# Fitting a minibinder to a bacterial aminopeptidase P family protein

This site on a bacterial aminopeptidase P family protein presents aliphatic and aromatic side chains across several strands, alongside loops and scattered charges. The chemical problem for a 67-residue binder is to cover an uneven, oily surface while satisfying the polar groups it takes out of water.

Target sequence: MEDVEDVIVSSGPNAWPNWRNFSDRMIRPGDLVIIDLAALTWNGFKSCVYRTYCVGGKPTDEMQATYDEAHKWLWDSIEATGPGVTTADVASKWPSAKEIWGYEEEDQAAANNWGHGLGLAQYDPPVISRIWSLDHPVAIEPGMTFALETQHGKLHEYGVRLEEMLYVTDTGIELVSTYKSHEIIVID

Starting binder: HNRVIVVEELYNEDGDKMRMITVLERKEDDDGNPIYVITITLIHGDKTLTIVIYIDSDGRVTIEIYS

All structures and outcomes here come from computation, not from measurement. Each variant is made from the best design so far and compared with it, and only predicted improvements are carried forward. Residues belong to the binder unless marked as the target's.

## 1. Serine in place of Ile38

The Ser38 variant shows reduced predicted binding. Ile38, on the third strand, rests against target Ile35, which serine hardly reaches. A small polar group probably leaves this hydrophobic spot poorly covered.

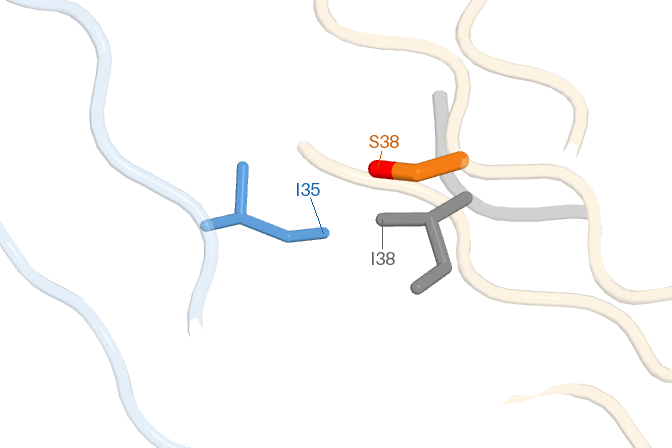
Serine (orange) in place of Ile38 (gray), with target Ile35 in blue. Each close-up shows one of several predicted models, with close polar atoms joined by dashes; the text goes by what most predictions agree on, which may be fewer bonds.

## 2. Glutamate in place of Arg26

Glutamate here is predicted to weaken binding. Arg26, on the second strand, lies against target Ile187, whereas glutamate only grazes target Ile187 and Asp188. Lost packing and repulsion between carboxylates could both contribute.

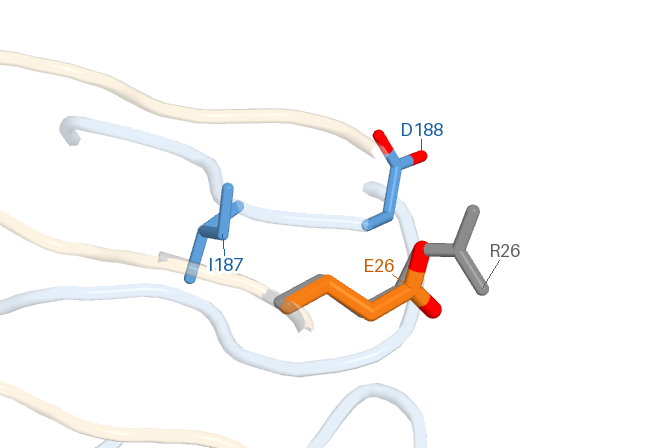
Glutamate in place of Arg26, with target Ile187 and Asp188.

## 3. Leucine in place of Ile43

Consider leucine at this third-strand position: the computed affinity is neither raised nor lowered appreciably. Either isomer merely brushes target Trp42, so branching seems to matter little. Ile43 stays.

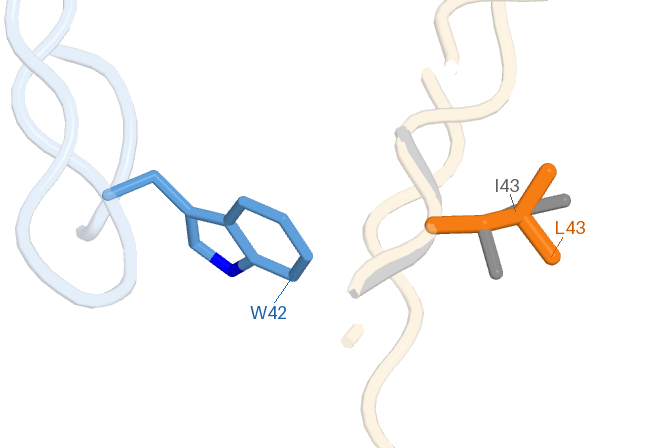
Leucine in place of Ile43, with target Trp42.

## 4. Glutamine in place of Glu25, tyrosine in place of Ile38

This pair is expected to weaken binding. Position 25, on the second strand, gives up a marginal contact with target Ile187. Tyr38 keeps target Ile35 and reaches target Tyr53 and Ile187, but Arg26 and Tyr36 both lose their hold on the latter. The ring may displace its neighbours, though its effect is not isolated.

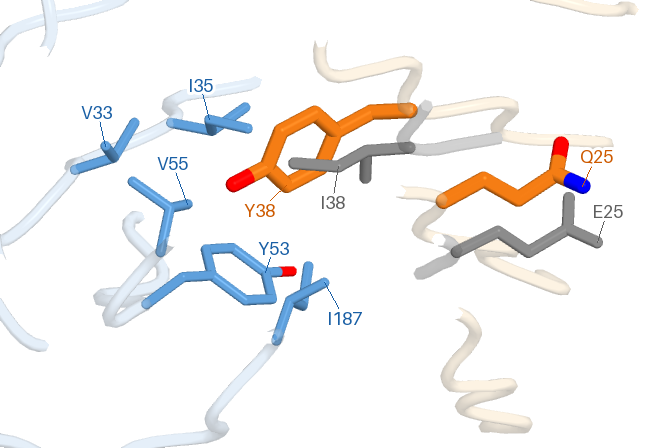
Tyrosine in place of Ile38 and glutamine in place of Glu25, with target residues including Ile35, Tyr53 and Ile187.

## 5. Alanine in place of Ile53

With alanine here, the modelled interface is less stable. Ile53 reaches from the fourth strand to target Val9 and Ile35, while alanine retains only a glancing contact with the former. The truncation probably leaves a hydrophobic gap.

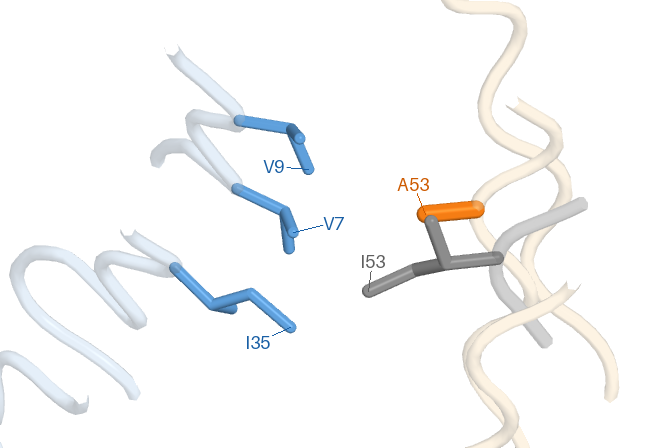
Alanine in place of Ile53, with target Val7, Val9 and Ile35.

## 6. Tryptophan in place of Leu42

The sequence containing this tryptophan is predicted to bind about as tightly as before. Leu42, on the third strand, meets target Leu40 and Trp42, and the indole adds target Leu37. There appears to be room for bulk but no reward for it, so leucine stays.

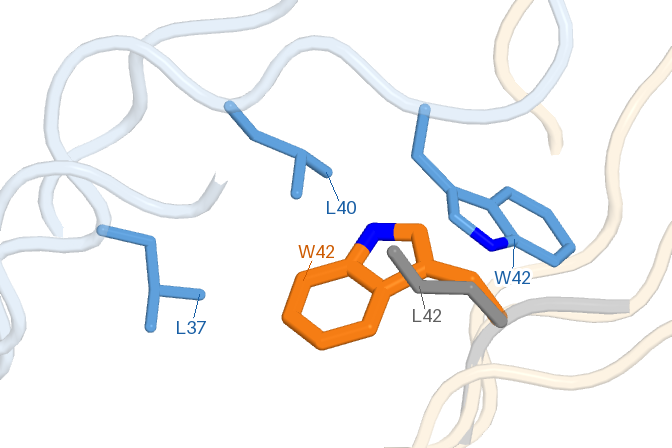
Tryptophan in place of Leu42, with target Leu37, Leu40 and Trp42.

## 7. Lysine in place of Arg3

The Lys3 variant shows essentially unchanged predicted binding. Both side chains are positive and only skim target Ile187 from the first strand, which may explain the indifference. Arg3 remains.

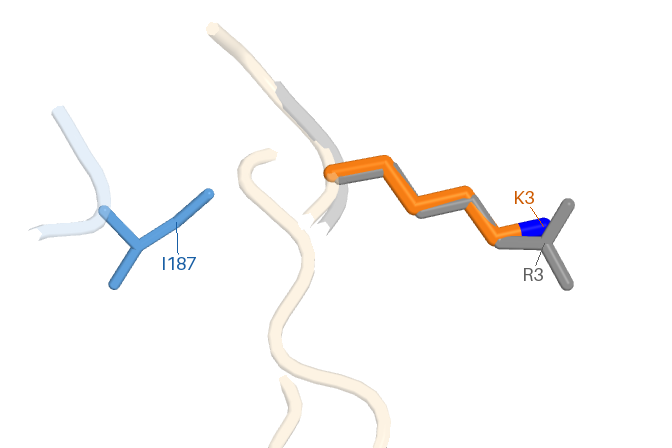
Lysine in place of Arg3, with target Ile187.

## 8. Lysine in place of Asp58

This charge reversal improves predicted binding and is carried forward. Before and after, the loop residue has only faint contact with target Met26 and Ile27. Elsewhere Glu8 gains a hydrogen bond to target Ser177, but that bond also appears in losing variants. The contacts do not explain the gain, although lysine might suit the target's overall acidity.

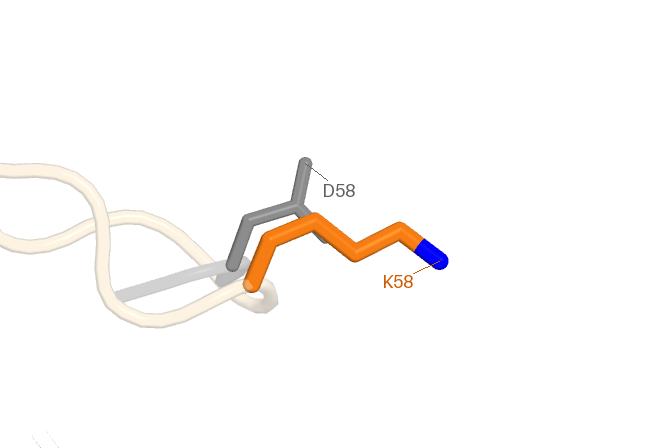
Lysine in place of Asp58, with no target residue near enough to draw.

## 9. Leucine in place of Met18

Consider leucine at this second-strand position: the computed affinity rises, and the substitution is kept. Both residues sit against target Trp42 and Phe45. With the partners unchanged, one possibility is that the less flexible leucine pays less to settle against these rings.

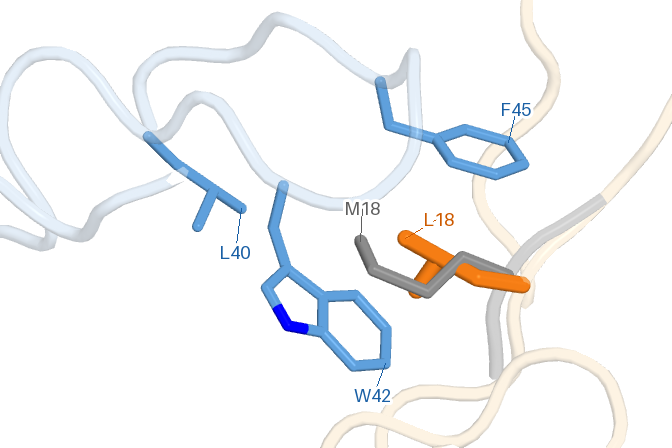
Leucine in place of Met18, with target Leu40, Trp42 and Phe45.

## 10. Phenylalanine in place of Tyr11, leucine in place of Ile38

Together these are expected to weaken binding. Phe11 preserves the first strand's backbone hydrogen bond with target Val176, and Leu38 still meets target Ile35. However, Arg26 and Tyr36 come away from target Ile187, as in the Tyr38 variant. That hints that isoleucine's shape supports nearby packing, but either substitution could be responsible.

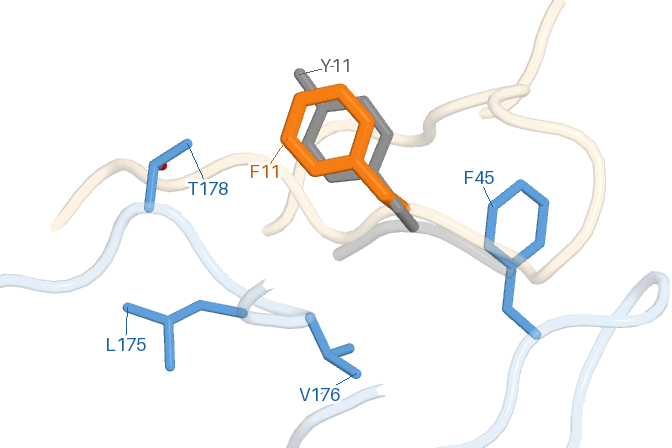
Phenylalanine in place of Tyr11, with target Phe45, Leu175, Val176 and Thr178.

## 11. Valine in place of Arg3, lysine in place of Leu24

After these substitutions the modelled interface is far less stable. The binder cannot be placed reliably, so the new contacts are unknown. Arg3 is peripheral beforehand, whereas Leu24, on the second strand, nestles against target Tyr53 and Ile187. Burying a charge there is the likelier cause, though the pair cannot establish it.

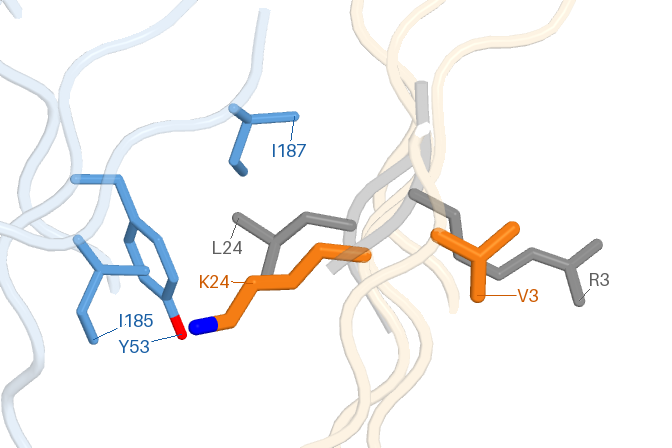
Lysine in place of Leu24 and valine in place of Arg3, with target Tyr53, Ile185 and Ile187.

## 12. Aspartate in place of Glu9, leucine in place of Asn12

The sequence containing both first-strand substitutions is predicted to bind more tightly and becomes the best design so far. Asp9 preserves the backbone hydrogen bonding to target Thr178. Asn12 meets only target Phe45, while leucine also covers target Trp42. Elsewhere, Lys47 gains a salt bridge with target Glu2. Better burial of the aromatic patch is plausible, but neither substitution can take sole credit.

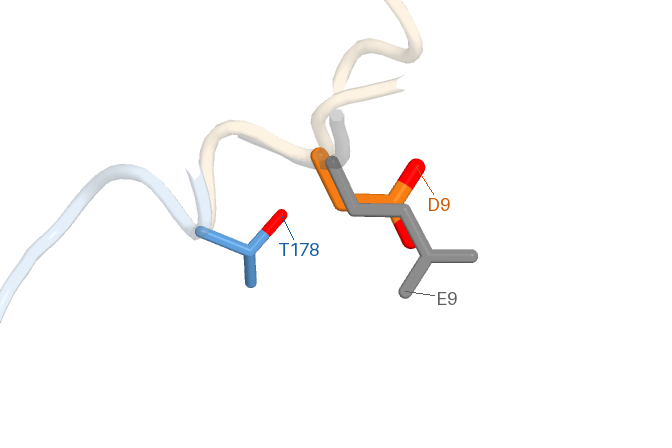
Aspartate in place of Glu9, with target Thr178.

## 13. Asparagine in place of His44

The Asn44 variant shows reduced predicted binding. In the best design so far, this third-strand histidine hydrogen-bonds to target Glu2 and leans on target Trp42. Asparagine keeps only the tryptophan contact, perhaps being too short to reach the carboxylate.

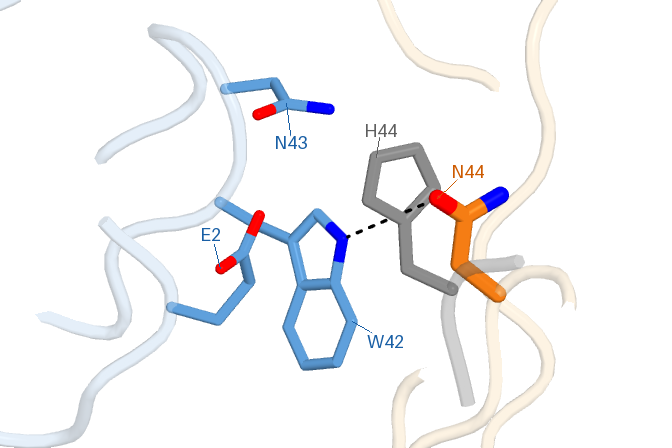
Asparagine in place of His44, with target Glu2, Trp42 and Asn43.

## 14. Asparagine in place of Tyr11, glutamate in place of Ser57

This pair greatly weakens predicted binding. Asn11 still hydrogen-bonds with target Val176 but lacks the ring's packing against target Thr178. Loop position 57 has no persistent partner in either form, though glutamate adds negative charge beside Lys58. Either change could matter, and the His44 bond to target Glu2 also disappears.

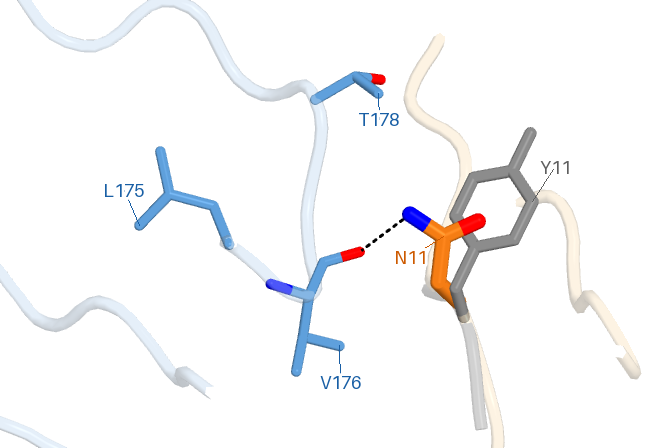
Asparagine in place of Tyr11, with target Leu175, Val176 and Thr178.

## 15. Tyrosine in place of Ile40

Consider tyrosine at this third-strand position: the computed affinity falls sharply. Isoleucine contacts target Leu37, and tyrosine adds target Ile35 and Tyr53, hydrogen-bonding to the latter. Contacts shift elsewhere, with Val6 losing target Ile185 and Leu12 losing target Trp42. Despite its extra partners, the ring probably disturbs how the sheet sits.

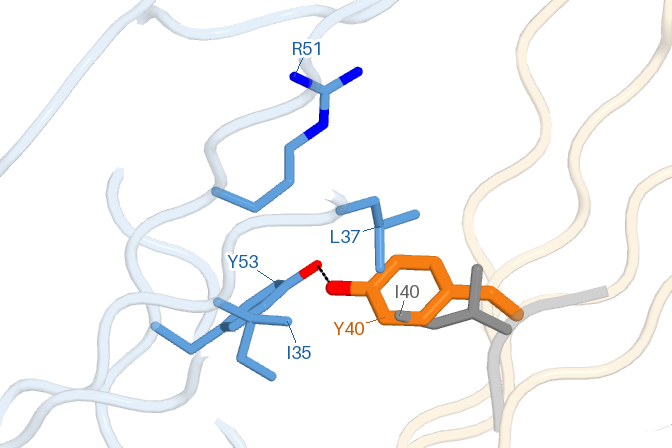
Tyrosine in place of Ile40, with target Ile35, Leu37, Arg51 and Tyr53.

## What the target asks of a binder

The overall best is variant 12, carrying Asp9, Leu12, Leu18 and Lys58. Its interface is confidently modelled, and its predicted binding is far better than the starting design's.

Final binder: HNRVIVVEDLYLEDGDKLRMITVLERKEDDDGNPIYVITITLIHGDKTLTIVIYIDSKGRVTIEIYS

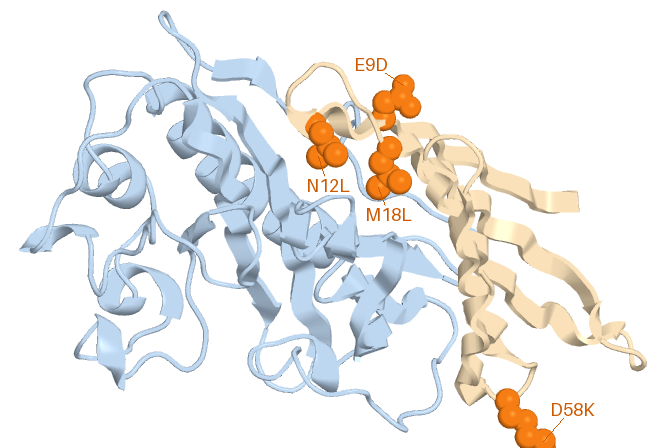
The final complex, with the target pale blue, the binder pale orange and the substituted side chains as orange spheres.

The predictions favor a first strand whose backbone pairs with target Thr178 and Val176 through positions 9 and 11, beside a salt bridge from Glu8 to target Arg51. Aliphatic side chains carry much of the hydrophobic face: leucines at 12 and 18 around target Trp42, Leu24 against target Tyr53 and Ile187, and isoleucines at 38, 40 and 53 over target Ile35, Leu37 and Val9. Around these, the predictions favor Arg26, His44 within reach of target Glu2, Lys58 and, less certainly, Tyr11.

They disfavor shrinking Ile38 or Ile53, an acid at 26 and tyrosine at 40. Paired substitutions also caution against reshaping Ile38 or placing a charge at 24. The changes tried singly at 3, 42 and 43 are tolerated but bring no predicted gain.